Designing a minibinder against menaquinone-dependent protoporphyrinogen oxidase

The target is menaquinone-dependent protoporphyrinogen oxidase from Salisediminibacterium halotolerans.

Target sequence: MSVLIVYSSTHGTTEKAAMLIRDQVKNEEETVLINIKQNSVPDLDLFDKVIIGASIHMGAIPRKMRNFLYKEEPALMSKTLGLFLCCLYEDIEAQLQFERSFPETLREHAVAHGFFGGELLFEEMNMFEKMIAKKVSGSIENVHSMNYEAIDQFIAMISETKKNDPEKMR

Starting binder sequence: MSEEIIEILRELIEEFVELAENVDNEESMEELEEVYQELARVIHELMESADDEAEDELERLLEALEMIYFIVRKRMRRR

The two are predicted to dock like this:
């Protein structure tokens, strides 16, 4: 049984979440981690489970991720699917961003929806971003709002599901 | 994407920081939100036509804009 984790990230938050998921899953299942901005995604037929994660900004995920979801929707419908989001929006706003970003068919098919929050990691900021963070927050410290319990629950949901519901696919 | 457009956006974000520093009531918070949404919309539109390098730079600017907005909003909601 094998797991593909596809994420889209230009900073560390979504990548950190994807790596945490990989590290917890890889001991029990073969796991491949792909940043879609850097590498081609392998043939989905090689995997039983697919996990897709993105950072979201004003209702949009990166274009490469949107194109991937559009192209691969039929194949994704035959997989055990997890979808997760890293964003600074909370509660109902996070849910609305999720709904704007992932197609309804995939959202309804997915066995797990993850809302992992975000982090402000100063070591990954450029000088412009650091100046801004200092002006606004009054300090130069990492702000951690990543929801590790949500990550654990997401992984549990994916691990408990052994295969797709055959009635939805064939 | 020209470097000139990226620099204009950085300047606009610096102006946005100044607006954010002066938020102290619901009216100024609403103004901040309106400016945030317009800037984010513009950046998102530019990202749709950008090459990969420019898209990455624009995404970092959008993240900076969001950071400013959400820090201020969280501060105002505590009150």
């Amino acid at each position: 049984m094998s797991v593909l984790i596809v994420y889209s990230s230009t900073h560390g938050t979504t990548e950190k979440a994807a790596m945490l998921i990989r590290d917890q899953v890889k001991n029990e299942e073969e796991t491949v981690l792909i940043n879609i901005k850097q590498n081609s995604v392998p043939d989905l037929d090689l995997f039983d489970k697919v996990i897709i994660g993105a950072s979201i900004h004003m209702g949009a995920i990166p274009r490469k991720m949107r194109n991937f979801l559009y192209k691969e929707e039929p194949a994704l419908m035959s997989k055990t699917l997890g979808l997760f989001l890293c964003c600074l929006y909370e509660d109902i706003e996070a849910q609305l961003q999720f709904e704007r970003s992932f197609p309804e068919t995939l959202r309804e098919h997915a066995v797990a929806h993850g809302f992992f929050g975000g982090e402000l990691l100063f070591e990954e900021m450029n000088m412009f971003e650091k100046m801004i963070a200092k002006k606004v927050s009054g300090s130069i410290e990492n702000v951690h709002s990543m929801n590790y319990e949500a990550i654990d629950q997401f992984i549990a949901m994916i691990s408990e599901t052994k295969k797709n519901d055959p009635e939805k696919m064939r | 994407m020209s470097e000139e457009i990226i620099e204009i956006l950085r300047e606009l974000i610096e102006e946005f920081v100044e607006l954010a520093e002066n938020v102290d009531n619901e009216e100024s918070m609403e103004e901040l939100e309106e400016v945030y949404q317009e800037l984010a919309r513009v950046i998102h539109e530019l990202m749709e036509s950008a090459d990969d390098e420019a898209e990455d730079e624009l995404e970092r600017l959008l993240e900076a804009l969001e950071m400013i907005y959400f820090i201020v909003r969280k501060r105002m909601r505590r009150r």

Every structure and every shift in binding described here is computed, not measured.

Problem: Does Glu21Arg/Ala40Gly damage binding compared with the starting design, our first parent?

Solution: It doesn't; predicted binding improves, and this becomes the parent. In helix 1, Glu21 only grazes the target's Lys135, whereas arginine lies against it and hydrogen-bonds to its backbone. In helix 2, glycine gives up most of alanine's contact with target Met58, while binder His44 and Glu66 gain hydrogen bonds to that residue's backbone. Removing the methyl may let the target loop settle closer, but either substitution could account for the gain.

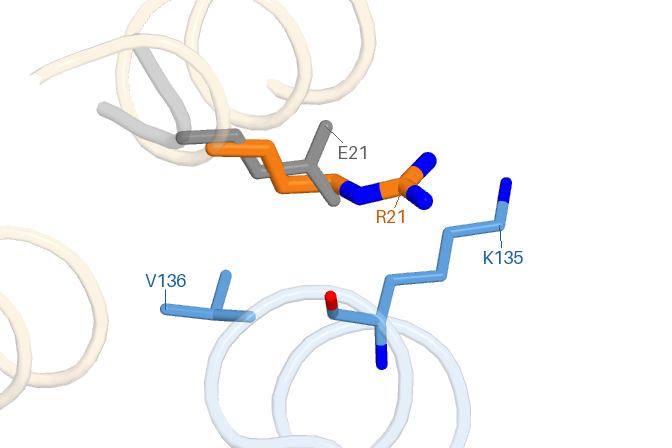
Glu21Arg beside target Lys135 and Val136, with the old side chain in gray, the new one in orange and target residues in blue. In every panel, a dashed line is a polar contact in that particular model; some don't hold up in repeat predictions, and the text doesn't count them.

Problem: In which direction does Val17Ile/Arg73Gly shift affinity?

Solution: Neither; predicted affinity is about unchanged, and the parent stays. In helix 1, Val17 touches target Ile132, Lys135 and Val136, while isoleucine keeps only Ile132. In helix 3, glycine removes Arg73's salt bridge to target Glu93. Helix 1 also loses contact with target Phe128, though new contacts with target Gly59, Ala60 and Leu120 may compensate.

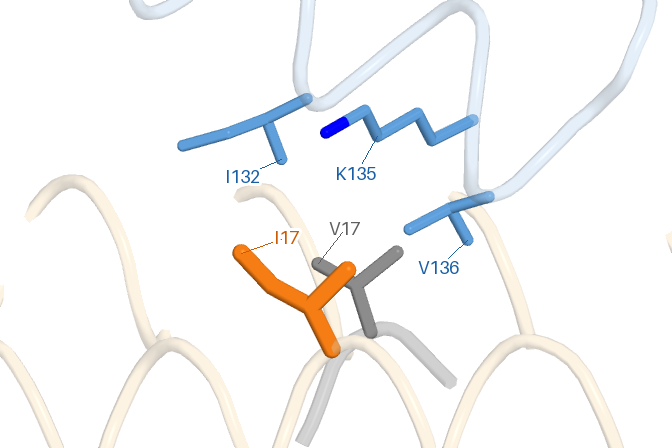
Val17Ile with target Ile132, Lys135 and Val136.

Problem: Is the Ile8Ser/Glu63Thr/Glu66Arg version a better binder than the parent?

Solution: No, it is predicted to be far poorer, and it is dropped. No reliable bound structure emerges, so only the old contacts offer clues. Binder Ile8 has no lasting target contact, but in helix 3, Glu63 hydrogen-bonds to target Thr10, His11 and His57, and Glu66 to target His57, Tyr89 and the Met58 backbone. Disrupting this network, with a charge reversal at 66, is a plausible cause.

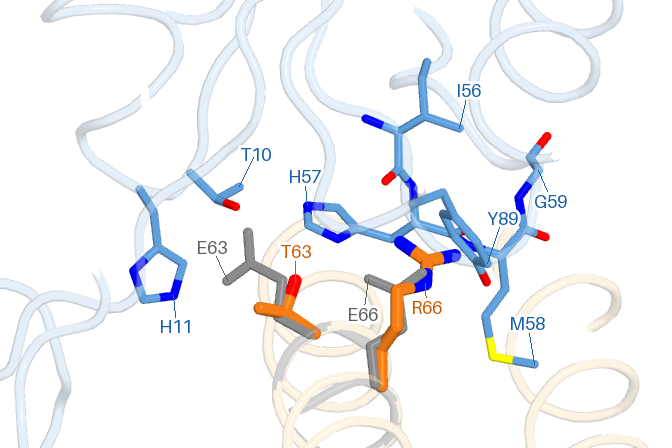
Glu63Thr/Glu66Arg laid onto the parent's pose, near target Thr10, His11, His57, Met58 and Tyr89.

Problem: Does Phe70Leu leave binding better or worse?

Solution: Neither; computed binding looks about equal, so the parent is kept. Both side chains rest on target Leu88 and Tyr89 from helix 3, suggesting that this patch accepts a hydrophobic partner with or without an aromatic ring.

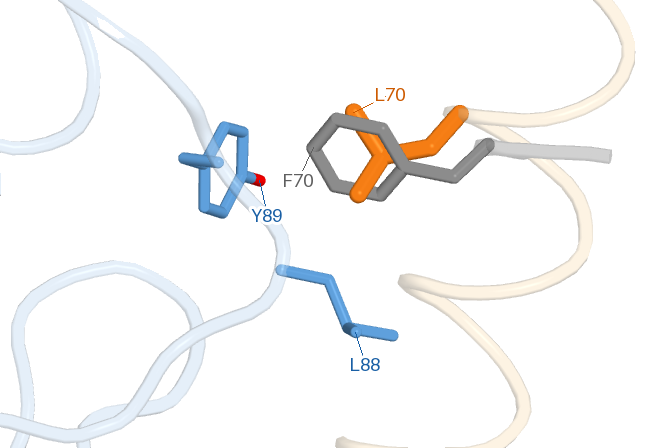
Phe70Leu with target Leu88 and Tyr89.

Problem: Does Ile8Ser/Arg21Leu/Phe70Leu harm binding?

Solution: It doesn't; modelled binding improves, and all three are carried forward. Position 8 stays off the interface, and Leu70 retains phenylalanine's contacts with target Leu88 and Tyr89. Leu21 loses arginine's backbone hydrogen bond and only brushes target Lys135 and Val136, while binder Glu18 gains a salt bridge to that lysine. Phe70Leu alone is neutral, which points toward the other substitutions or the combination.

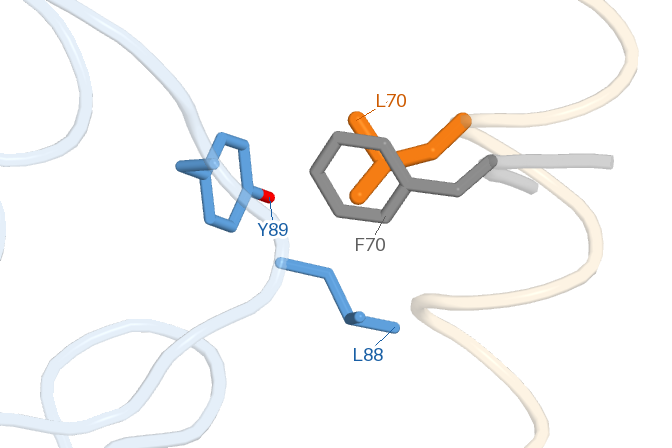
Phe70Leu, one of this step's substitutions, beside target Leu88 and Tyr89.

Problem: Which way does Glu59Thr/Arg60Thr/Leu62Phe move affinity?

Solution: Downward; predicted affinity drops steeply, and the parent stands. In the parent's helix 3, Glu59 hydrogen-bonds to target Thr10 and pairs with target Lys37. Arg60 pairs with target Glu129 and bonds to the target's Glu124 backbone, and Leu62 leans on target His57. The variant cannot be placed on the target with confidence. Short, neutral threonines probably cannot replace those salt bridges, though the bulkier phenylalanine may also contribute.

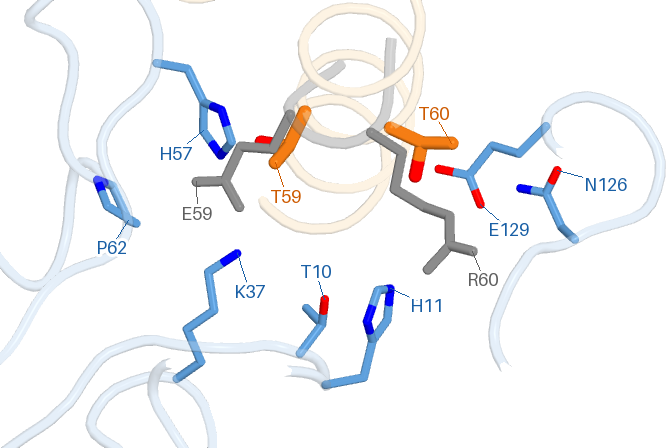
Glu59Thr/Arg60Thr among target Thr10, His11, Lys37, His57 and Glu129.

Problem: Does Arg10Lys make a better binder than the parent?

Solution: No, the two are predicted to be on par, and the parent stays. Either side chain reaches from helix 1 to target Phe128, presumably because both offer the ring a long hydrocarbon stem.

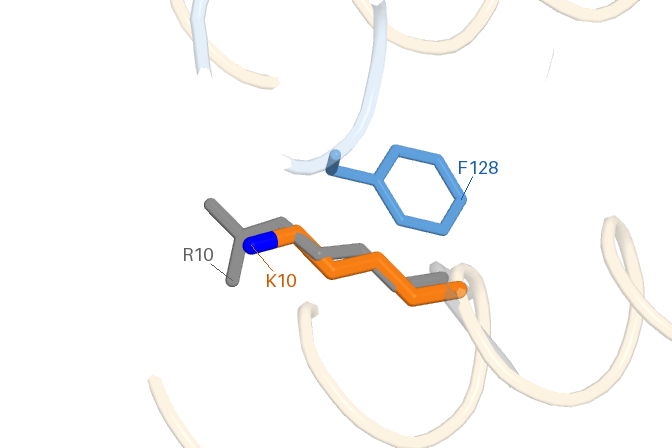
Arg10Lys beside target Phe128.

Problem: Is binding better or worse with Arg41Ser?

Solution: Neither; predicted binding is much the same, and the substitution is not kept. This helix 2 position makes no lasting target contact as arginine or serine. The salt bridge from binder Glu18 to target Lys135 disappears at no evident cost.

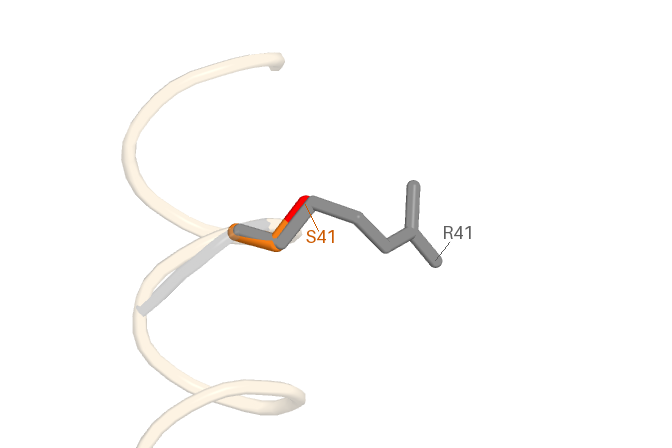
Arg41Ser, with no target residue near enough to draw.

Problem: Does Glu63Val damage binding to the target?

Solution: It doesn't; computed binding improves, giving a new parent. Glu63 hydrogen-bonds to target His11 but puts a negative charge close to the target's Glu129. Valine gives up that bond, still nestles against target His11 and His57, and adds target Leu120. Relief of charge repulsion is a likely explanation. Binder Arg60 also picks up a hydrogen bond to target His11.

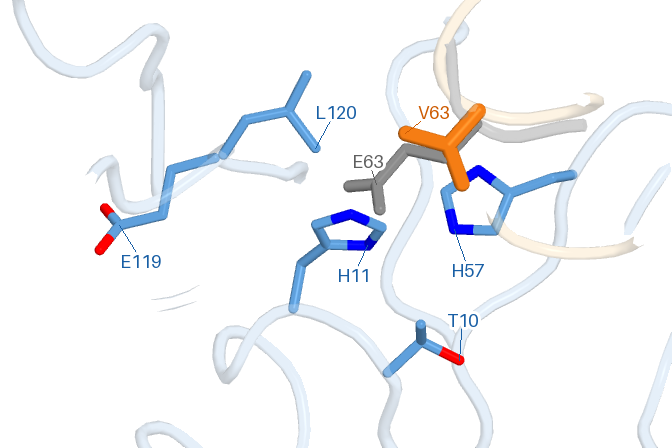
Glu63Val among target Thr10, His11, His57 and Leu120.

Problem: In which direction does Ile68Thr shift affinity?

Solution: Upward; affinity is expected to rise, and threonine is carried forward. In helix 3, isoleucine touches target Ile132 and Val136, while threonine keeps only Val136. Binder Ala64 now meets target Ile132, and binder Arg60 reaches target Asn126. The smaller side chain may let the helix seat better, although its own contacts do not explain the gain.

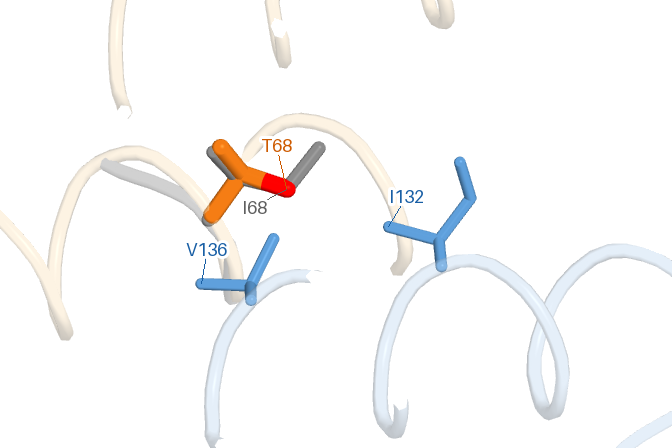
Ile68Thr with target Ile132 and Val136.

Problem: Is the Glu18Gln/Glu59Gln/Arg73Ile version a better binder than the parent?

Solution: No, it is predicted to be poorer and is set aside. Each substitution removes a salt bridge: Glu18's to target Lys135, Glu59's to target Lys37 and Arg73's to target Glu93. Gln59 also loses the hydrogen bond to target Thr10, and Gln18 and Ile73 make no stable contact. Earlier steps lose the bridges at 18 and 73 without a net penalty, so position 59 is the leading suspect, though it is not tested alone.

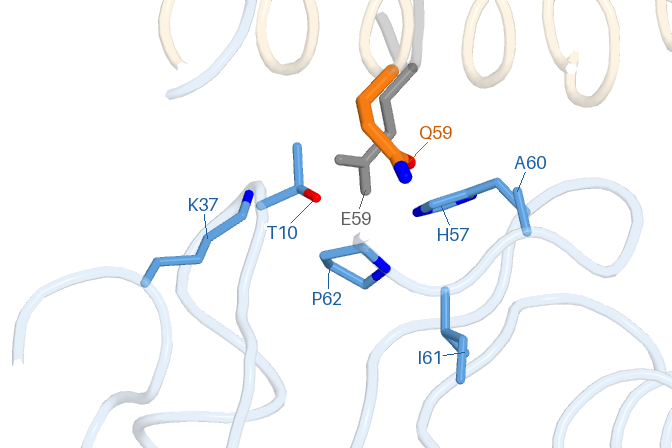
Glu59Gln near target Thr10, Lys37, His57 and Pro62.

Problem: Does Ala50Gly/Leu61Phe leave binding better or worse?

Solution: Neither; modelled binding is about equal, and the parent remains. Loop residue 50 hydrogen-bonds to target Arg63 through its backbone, which glycine can do as well as alanine. In helix 3, both leucine and phenylalanine at 61 sit against target Phe128, with no apparent reward for the ring.

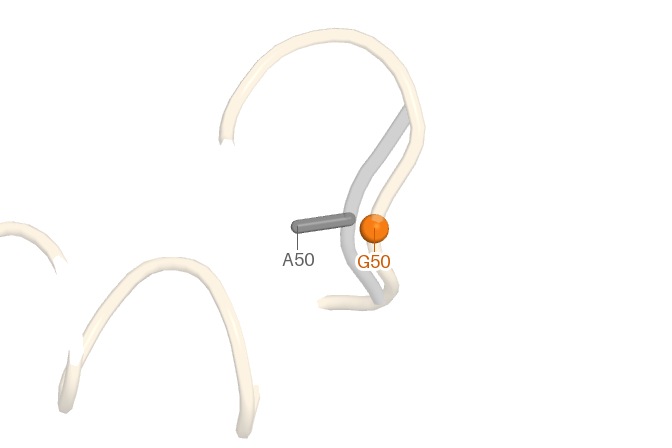
Ala50Gly, with no target residue close enough to be shown.

Problem: Does Arg10Lys/Tyr36Phe/Val63Asn hurt binding?

Solution: It doesn't; predicted binding improves, and this becomes the parent. Asn63 keeps valine's contacts with target His11 and His57 and adds a hydrogen bond to target Glu129, a natural partner for a neutral amide. In helix 2, Phe36 still touches target Met58 but loses tyrosine's hydrogen bond to target Tyr89, which binder Glu66 now engages. Lys10 stays on target Phe128. Since Arg10Lys is neutral in an earlier step, the gain probably involves position 36, 63 or both.

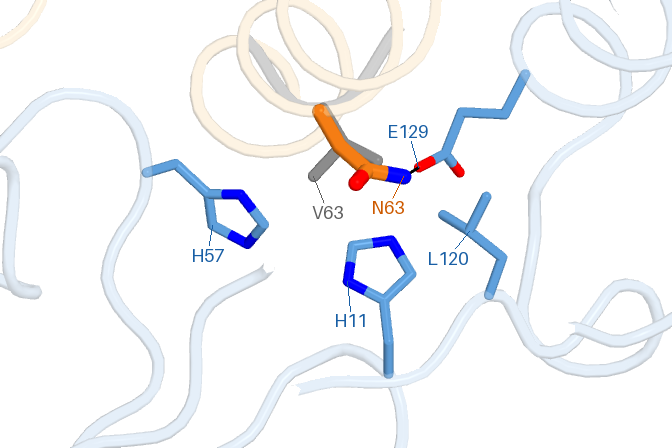
Val63Asn among target His11, His57, Leu120 and Glu129.

Problem: Which way does Leu21Val/Gly40Ala move affinity?

Solution: Downward; computed affinity drops, and neither is kept. Valine at 21, like leucine, only skims target Lys135 and Val136. Alanine at 40 regains contact with target Met58, while binder Glu66 stops resting against that residue. This fits the idea that Met58 benefits from the room glycine leaves, but the two substitutions cannot be separated.

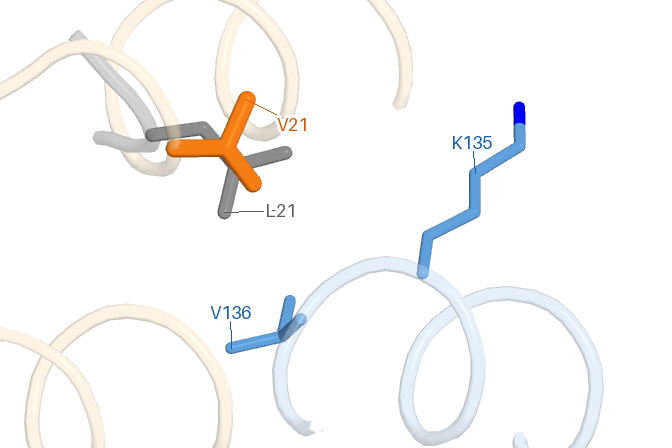
Leu21Val beside target Lys135 and Val136.

Problem: Does Asp51Pro/Arg77Ala make a better binder than the parent?

Solution: No, they are on par in the prediction, so the parent stays. Loop position 51 hardly reaches target Arg63 as aspartate or proline, and position 77 in helix 3 has no lasting contact either way. Both appear peripheral, although some polar contacts around target Arg63 rearrange.

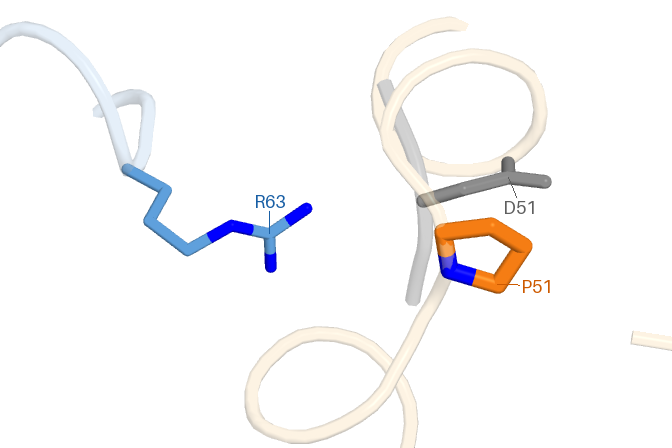
Asp51Pro beside target Arg63.

Problem: Is binding better or worse with Ile71Ser?

Solution: Worse, by prediction, and isoleucine stays. In helix 3, Ile71 presses against target Val136, which the small, polar serine scarcely reaches. Binder Val17 also loses contact with that valine, and binder Arg75 loses a hydrogen bond to its backbone. Isoleucine seems to hold a small hydrophobic cluster together.

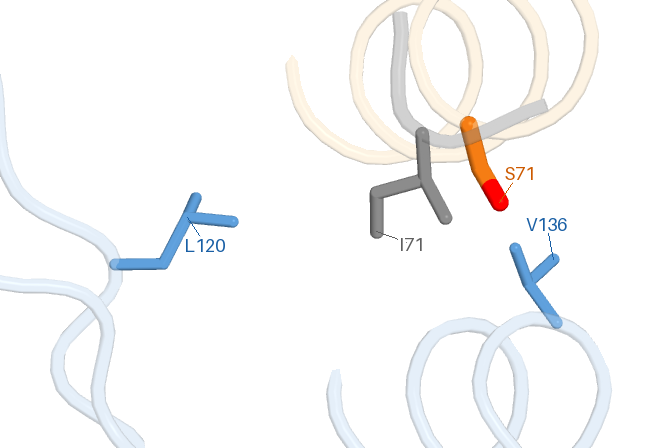
Ile71Ser with target Leu120 and Val136.

Problem: Does Lys10Val/Leu21Glu damage binding?

Solution: It does; predicted binding suffers badly, and the pair is discarded. Val10 keeps lysine's contact with target Phe128, and Glu21 lies against target Lys135, which leucine only brushes. Elsewhere, binder Glu14, Val17 and Glu55 lose contact with target Met131, Val136 and Pro62, respectively. A charge near the hydrophobic cluster, or valine's weak preference for helices, might unsettle helix 1, but the contacts do not fully explain so large a loss.

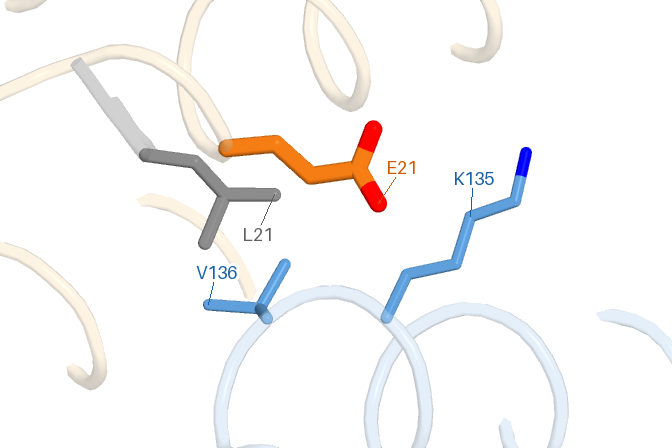
Leu21Glu beside target Lys135 and Val136.

Problem: In which direction does Asn63Arg shift affinity?

Solution: Downward; affinity is expected to fall, and asparagine stays. Arginine keeps the contacts with target His11 and His57, replaces the hydrogen bond to target Glu129 with a salt bridge, bonds to His11 and reaches target Leu120. However, binder Arg60 loses its hydrogen bond to target His11 and its contacts with target Thr10 and Asn126. A second large cation may compete with Arg60, costing more than it adds.

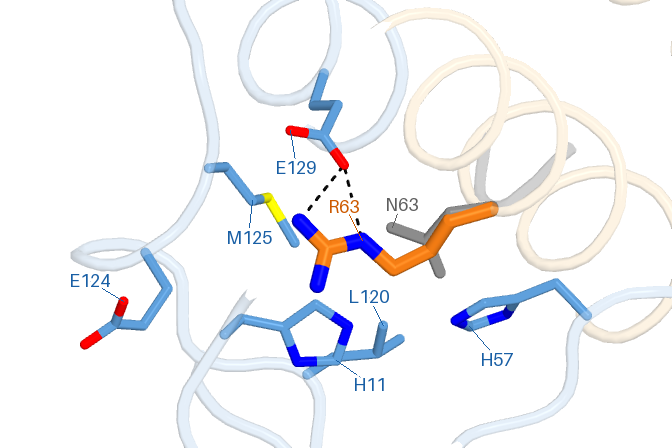
Asn63Arg among target His11, His57, Leu120 and Glu129.

The best design is the one from the Arg10Lys/Tyr36Phe/Val63Asn step. It carries Ile8Ser/Arg10Lys/Glu21Leu/Tyr36Phe/Ala40Gly/Glu63Asn/Ile68Thr/Phe70Leu, has a confidently modelled interface, and is predicted to bind far better than the starting design.

Final binder sequence: MSEEIIESLKELIEEFVELALNVDNEESMEELEEVFQELGRVIHELMESADDEAEDELERLLNALEMTYLIVRKRMRRR

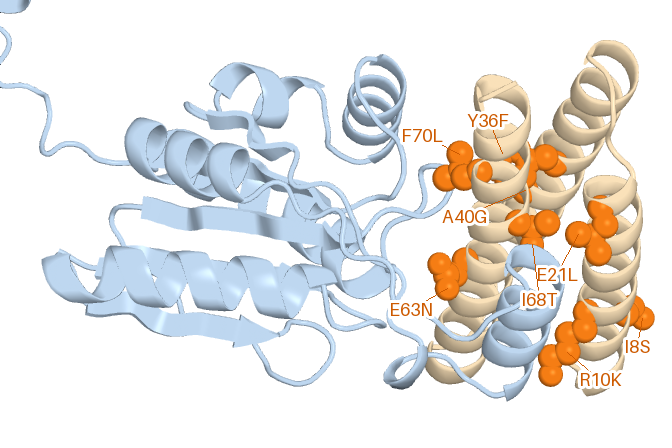
The whole final complex, with the target in pale blue, the binder in pale orange and side chains that differ from the start as orange spheres.

The predictions favor a binder whose helix 3 carries a polar network: Glu59 for target Thr10 and Lys37, Arg60 for target His11 and Glu129, and Glu66 for target His57, Met58 and Tyr89. Every step replacing one of these fares worse, though always alongside other substitutions. At binder position 63, they favor a compact, neutral residue such as asparagine or valine over glutamate or arginine. Threonine there appears only in a much poorer triple variant, so its own effect is unknown.

Around this network, the predictions favor hydrophobic cover. Binder Ile71 and Val17 meet target Val136, with the smaller threonine preferred to isoleucine at 68. Binder Met67 lies on target Leu120 and Ile132, while leucine or phenylalanine serves at 61 for target Phe128 and at 70 for target Leu88 and Tyr89. Binder Gly40 and Leu21 accompany better designs, though neither is tested alone. The changes to avoid are stripping the charged network, putting a small polar residue at 71, and adding contacts at 63 at the expense of Arg60.